# Side-chain replacements in a nanobody designed against a MaoC-like protein

The starting design was a nanobody modelled against a MaoC-like domain-containing protein from a Chloroflexota bacterium, lying across a helical surface and a neighbouring strand. Interfaces were judged from predicted structures, so every structure and outcome here was computed rather than measured.

Target sequence: MEKVIFEEVATGQPLPLLSFHLSRDDVISFHHTVGNRRHDFVSPVMVLAIAMSKMTEVMPLPFSTLHVGQQLAWYSPVLIDDHLNGQFILRNRRHSENSIFHYFDLEISKSGKLIADGKITLQTEA

Starting nanobody: QVQLQESGGGSVQAGGSLTLSCAASGYTYGVYTTGWFRQAPGKENEGVAAIITFSGGTTYADSVKGRFTISRDNAKDTVYLRMNSLKPEDTAIYYCASWFFVFGGDGGKRYWGQGTQVTVSS

Residues are numbered sequentially along each chain, not by an antibody scheme. The binder's Tyr29 and Val31 (CDR1) and Phe54 (CDR2) rested on the target's helices. CDR3 laid Phe101, Val102 and Phe103 beside them and hydrogen-bonded to the backbone around target His67, while binder Phe37, Ala50 and Thr59 gathered around target Phe63. Each candidate was built from and compared with the parent sequence, the best design up to that point.

## 1. F54H+V102E

F54H+V102E was strongly disfavored by the calculation, and the model could not place it reliably. In the parent, binder Phe54 lay against target Ser29, Phe30, Ala49 and Ile50, and CDR3's Val102 against target Leu48, Ala49 and Met52. Both patches are largely nonpolar and probably offered little compensation for burying polar groups.

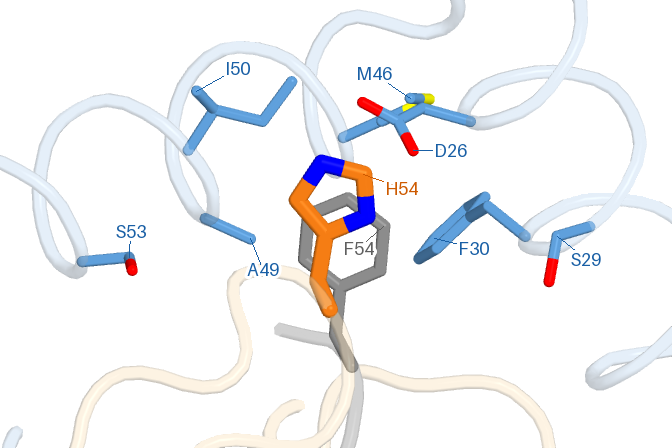
F54H near target Phe30, Ala49 and Ile50, with the old side chain gray, the new one orange and target residues blue. Dashes in these pictures mark polar contacts in a single prediction; the discussion ignores those that don't recur across predictions.

## 2. F101V+F103V

Predicted affinity fell sharply with F101V+F103V, which yielded no dependable pose. The binder's Phe101 had covered target Met52, Ser53 and Thr56, and its Phe103 had reached target Val45 and Gln70. Valine is also hydrophobic, but may have been too short at one or both sites.

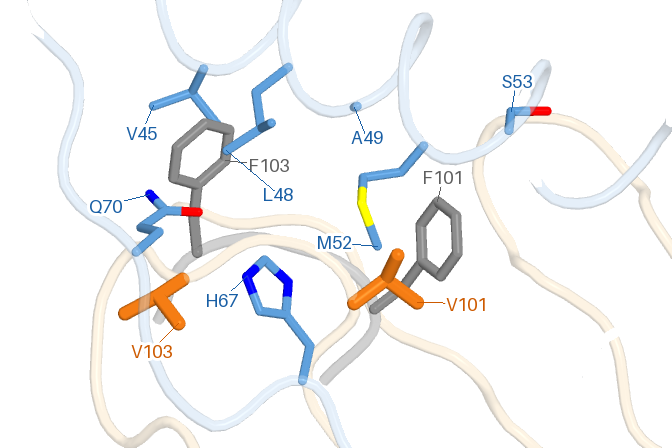
F101V+F103V among target Val45, Met52, Ser53 and Gln70.

## 3. I52T+K109Y

The I52T+K109Y candidate was far less likely to bind, by the model, and its placement was uncertain. Binder Ile52 (CDR2) had only grazed target Ser53 and Thr56, and Lys109 (CDR3) target Leu66. Such marginal contacts did not explain so large a loss.

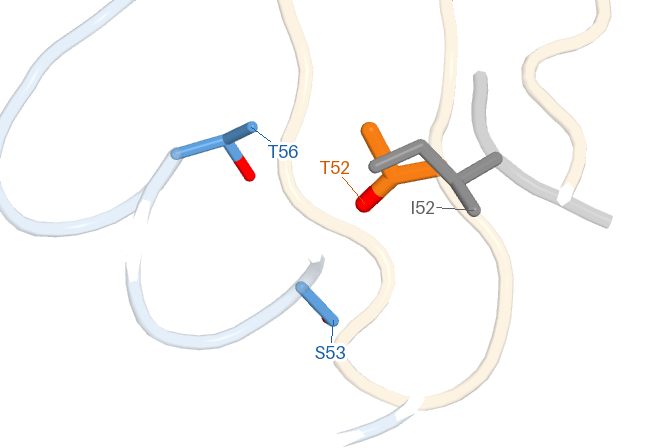
I52T beside target Ser53 and Thr56.

## 4. V102D+R110S

V102D+R110S was expected to be a much weaker binder and could not be docked with confidence. Aspartate, like glutamate earlier, brought a charge to the nonpolar site at target Leu48 and Ala49. Serine was probably too short to replace the hydrogen bonds from binder Arg110 to the backbone of target Phe63 and Thr65. Either loss could have contributed.

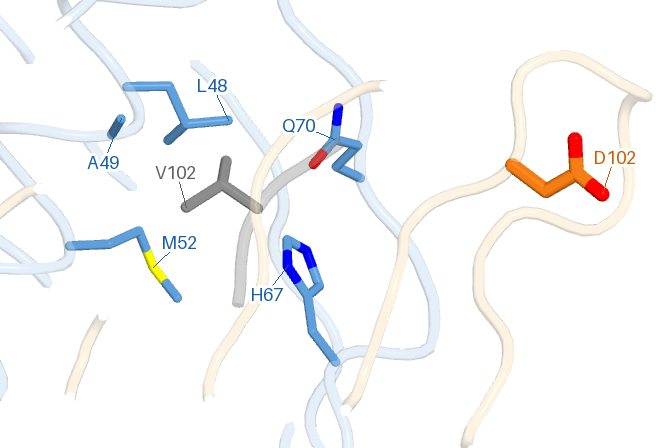
V102D near target Leu48, Ala49 and Met52, with the variant laid onto the parent's pose.

## 5. Y29P+F101Y

The calculation disfavored Y29P+F101Y. Binder Tyr29 had leaned on target Val34 and Val45, whereas proline made no lasting contact. The new Tyr101 touched target Ala49 and Met52 and hydrogen-bonded to the backbone of Met52 and Ser53, but binder Val102 lost its contact with Met52. The added bonds apparently did not offset the lost packing.

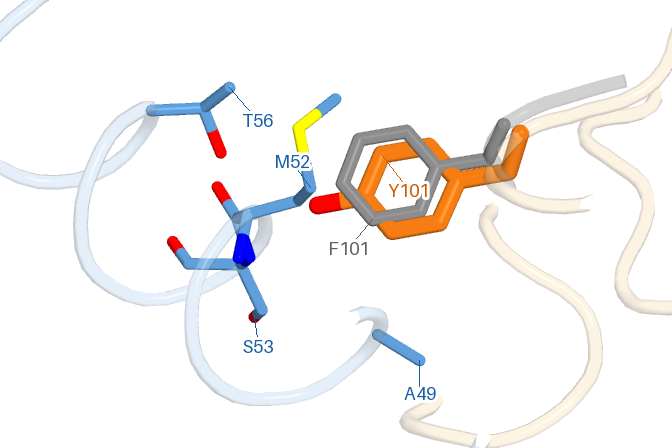
F101Y beside target Ala49, Met52, Ser53 and Thr56.

## 6. Y29L+V31I

With Y29L+V31I, predicted affinity dropped steeply, and no credible complex emerged. Both replacements kept CDR1 hydrophobic but altered its shape. Leucine lacked the ring that had met target Val34 and Val45, and isoleucine added bulk where binder Val31 already touched target Phe30.

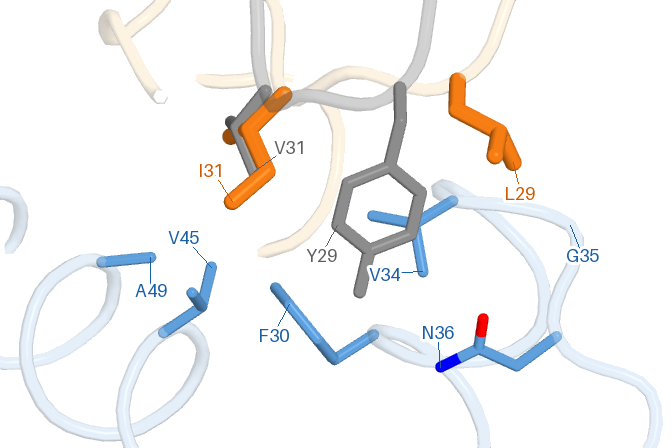
Y29L+V31I near target Phe30, Val34 and Val45.

## 7. G57R+F101L

G57R+F101L was favored by the calculation and became the parent sequence. In CDR2, Arg57 lay against target Glu57, where glycine had made no stable contact. Binder Leu101 traded the ring's contacts with target Ser53 and Thr56 for one with Ala49, keeping Met52 and the backbone hydrogen bond to His67. Binder Ile52 also settled against target Ser53, and Phe103 against target His67 and Val68. Leucine may have let the loops seat more closely, although neither replacement was tested alone.

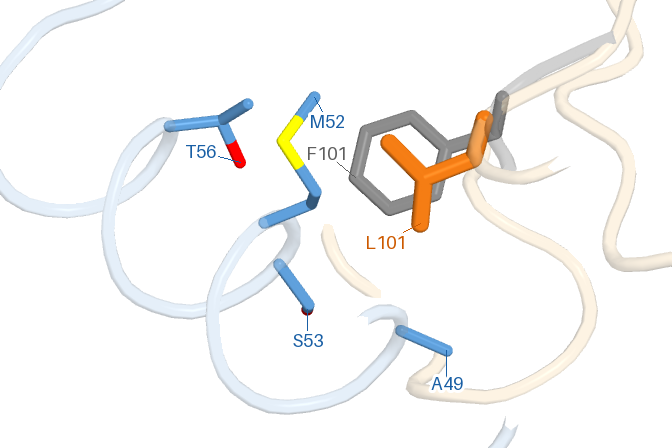
F101L beside target Ala49, Met52, Ser53 and Thr56.

## 8. Y29F+G107E

The model rated Y29F+G107E far less likely to bind and found no reliable pose for it. Phenylalanine kept the ring facing target Val34 and Val45, removing only the hydroxyl. Glutamate replaced a CDR3 glycine that just brushed target His67, and may have restricted the loop. The parent's contacts did not single out a cause.

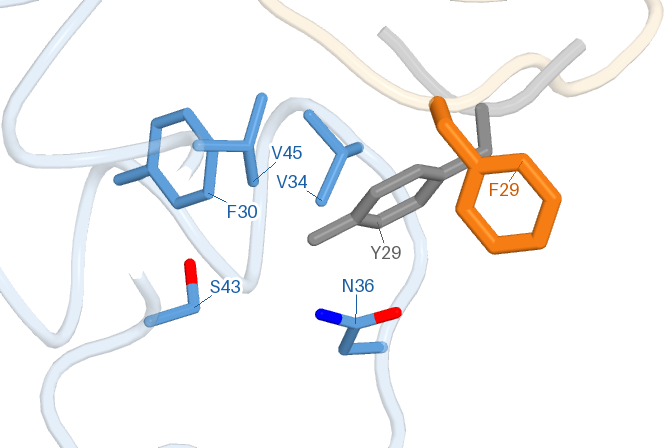
Y29F near target Val34, Asn36, Ser43 and Val45.

## 9. V31I+K109Q

A large decrease in predicted affinity followed V31I+K109Q, leaving the binding mode unresolved. Binder Val31 had fitted against target Phe30 and Ala49, while Lys109 scarcely reached target Leu66. Crowding by isoleucine would fit this result and candidate 6, but Lys109 had also been replaced in the strongly disfavored candidate 3.

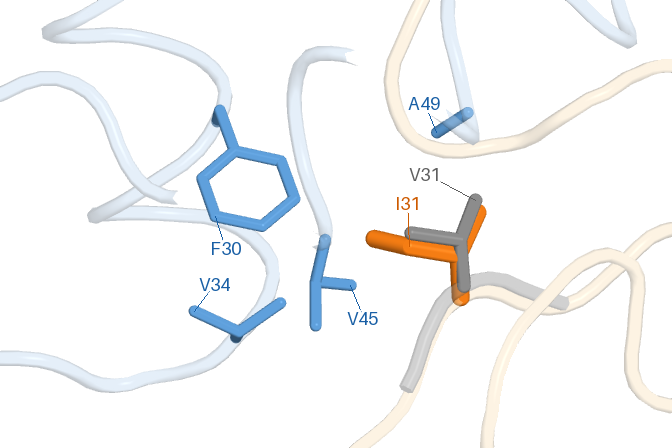
V31I near target Phe30 and Ala49.

## 10. S55R+G108A

S55R+G108A was expected to be a weaker binder. In CDR2, arginine gave up Ser55's hydrogen bond to target Ser53 and formed a salt bridge with target Asp26, but also approached the like charge of target Lys54. Binder Ala108 touched target Val68, but lacked glycine's backbone hydrogen bond to His67. Binder Tyr29 gained a hydrogen bond to target Ser43, and Phe54 gained contacts with target Asp26 and Ser29, yet these additions seemingly did not make up for the losses.

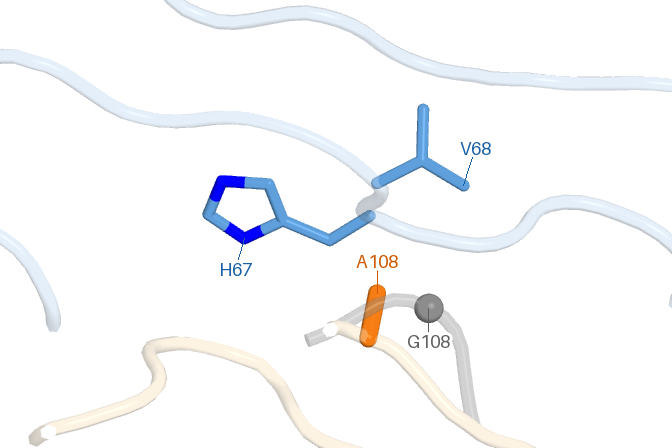
G108A beside target His67 and Val68.

## 11. R57H+G108W

The calculation heavily disfavored R57H+G108W and gave it no trustworthy placement. Histidine removed the arginine that had rested on target Glu57. Tryptophan put a bulky ring where the binder's backbone had paired with target His67, an approach that probably left little room for a side chain.

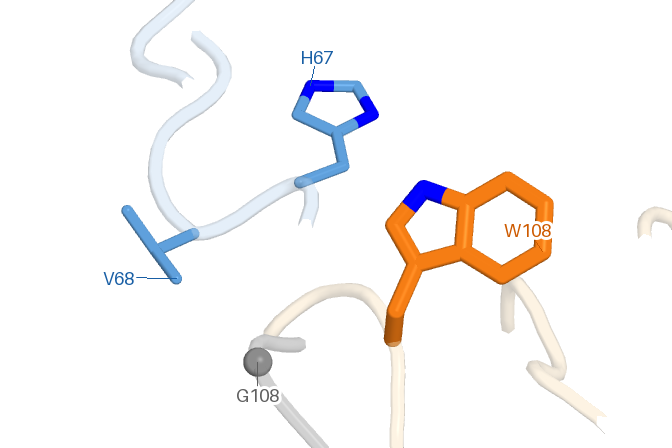
G108W near target His67 and Val68, with the variant laid onto the parent's pose.

## 12. Y29L+G108V

Y29L+G108V was likewise predicted to bind much more weakly, without a settled pose. The binder again lost its ring beside target Val34 and Val45, and valine added a branched side chain next to target His67. Together with alanine and tryptophan, this suggested that binder position 108 needed glycine's small size or backbone freedom.

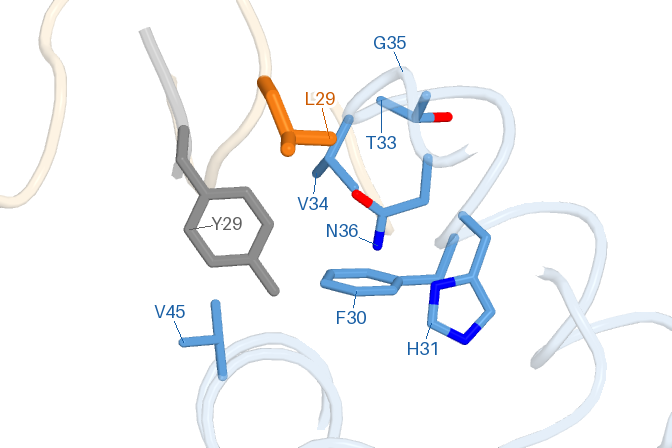
Y29L near target Phe30, Val34 and Val45, with the variant laid onto the parent's pose.

## 13. R57T+F100N

Predicted affinity increased with R57T+F100N, and this candidate became the parent sequence. Binder Thr57 kept arginine's contact with target Glu57 and added hydrogen bonds to both Glu57 and Ser53. In CDR3, Asn100 only skimmed target His67, as phenylalanine had. A short hydroxyl-bearing side chain suiting this polar stretch of helix was the more visible explanation, though an effect of Asn100 could not be excluded.

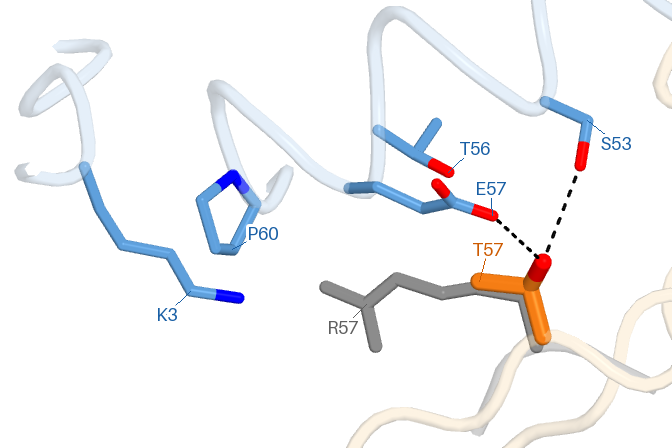
R57T beside target Ser53, Thr56 and Glu57.

## 14. Y29L+F54L

By the model, Y29L+F54L was much less likely to bind, and its position on the target was undetermined. Binder Phe54 had by then spanned target Phe30, Thr33, Ala49, Ile50 and Ser53. Leucine, like histidine, may have covered this broad patch poorly, but the accompanying loss of binder Tyr29 prevented a firm attribution.

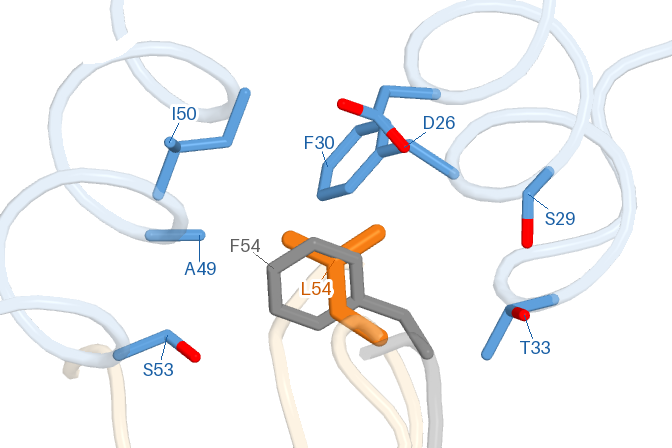
F54L near target Phe30, Thr33, Ala49 and Ile50.

## 15. Y29F+V102A

Y29F+V102A brought a large fall in predicted affinity. Despite its ring, binder Phe29 held no consistent contact with the target, hinting that tyrosine's hydroxyl helped position it. Binder Ala102 kept target Ala49 and gained a backbone hydrogen bond to His67, but no longer reached Leu48. The neighbouring Phe103 lost its backbone hydrogen bond to target Gln70.

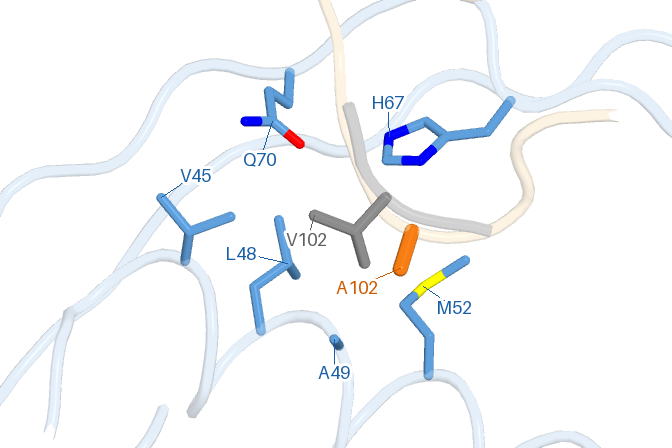
V102A near target Leu48, Ala49 and His67.

## 16. S55G+L101F

S55G+L101F was disfavored by the calculation. Glycine removed the binder's Ser55 hydrogen bond to target Ser53, while the restored Phe101 again extended from target Met52 to Ser53 and Thr56. Binder Ile52 and Phe54 both lost contact with target Ser53, and Phe54 left Thr33 for target Ser29 and Met46. Although binder Trp99 regained a hydrogen bond to the backbone of target Thr65, CDR2 appeared to have loosened around Ser53.

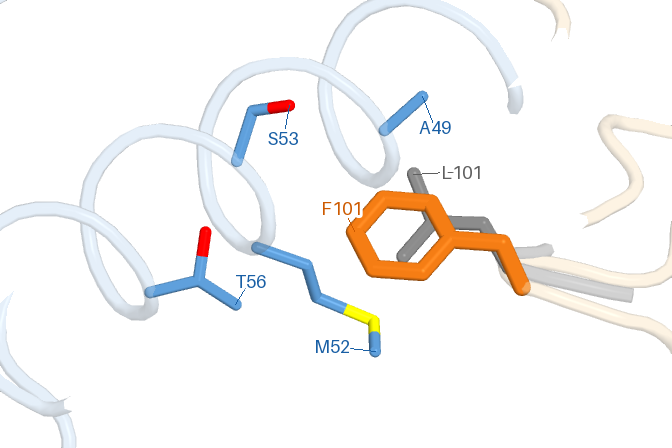
L101F beside target Ala49, Met52, Ser53 and Thr56.

## The resulting design and the target's preferences

Candidate 13 was the best design overall, differing from the start by G57T+F100N+F101L. It was expected to be a much stronger binder than the starting nanobody, although its predicted interface was only moderately confident.

Final nanobody: QVQLQESGGGSVQAGGSLTLSCAASGYTYGVYTTGWFRQAPGKENEGVAAIITFSGTTTYADSVKGRFTISRDNAKDTVYLRMNSLKPEDTAIYYCASWNLVFGGDGGKRYWGQGTQVTVSS

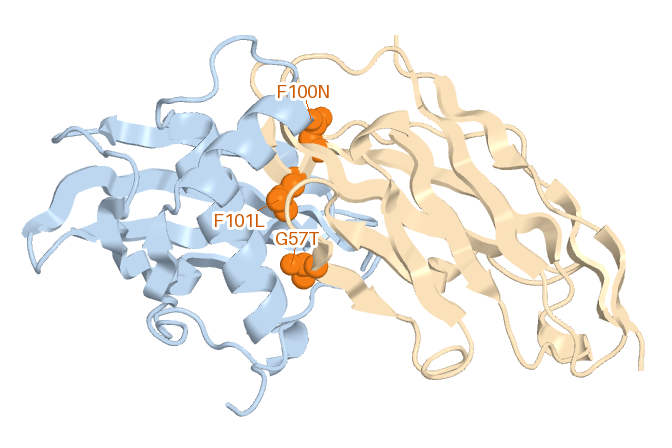
The final complex, with the target pale blue, the binder pale orange and side chains that differ from the start as orange spheres.

Because replacements came in pairs, preferences at single positions remained inferences. On the target's nonpolar helical surface, the predictions favored closely fitted binder side chains: Tyr29 against Val34 and Val45, Val31 and Phe54 against Phe30 and Ala49, Leu101 against Met52, and Val102 against Leu48 and Ala49. At the polar target residues Ser53 and Glu57, they favored small hydroxyl-bearing partners, the binder's Ser55 and Thr57.

Along the target's strand and preceding loop, the favored designs kept Phe103 over His67 to Gln70, Gly108 paired with the His67 backbone, and Arg110 bonded to the backbone of Phe63 and Thr65. Binder Trp99 on target Leu66, and Phe37, Ala50 and Thr59 around target Phe63, completed the interface but were never varied.

The predictions argued against charge or a smaller side chain at binder position 102, any side chain at 108, added bulk at 31, and replacing Tyr29, Phe54 or Ser55, even with similar residues. The designs they favored kept the hydrophobic fit and backbone pairing while adding short hydrogen-bonding contacts at the polar edge.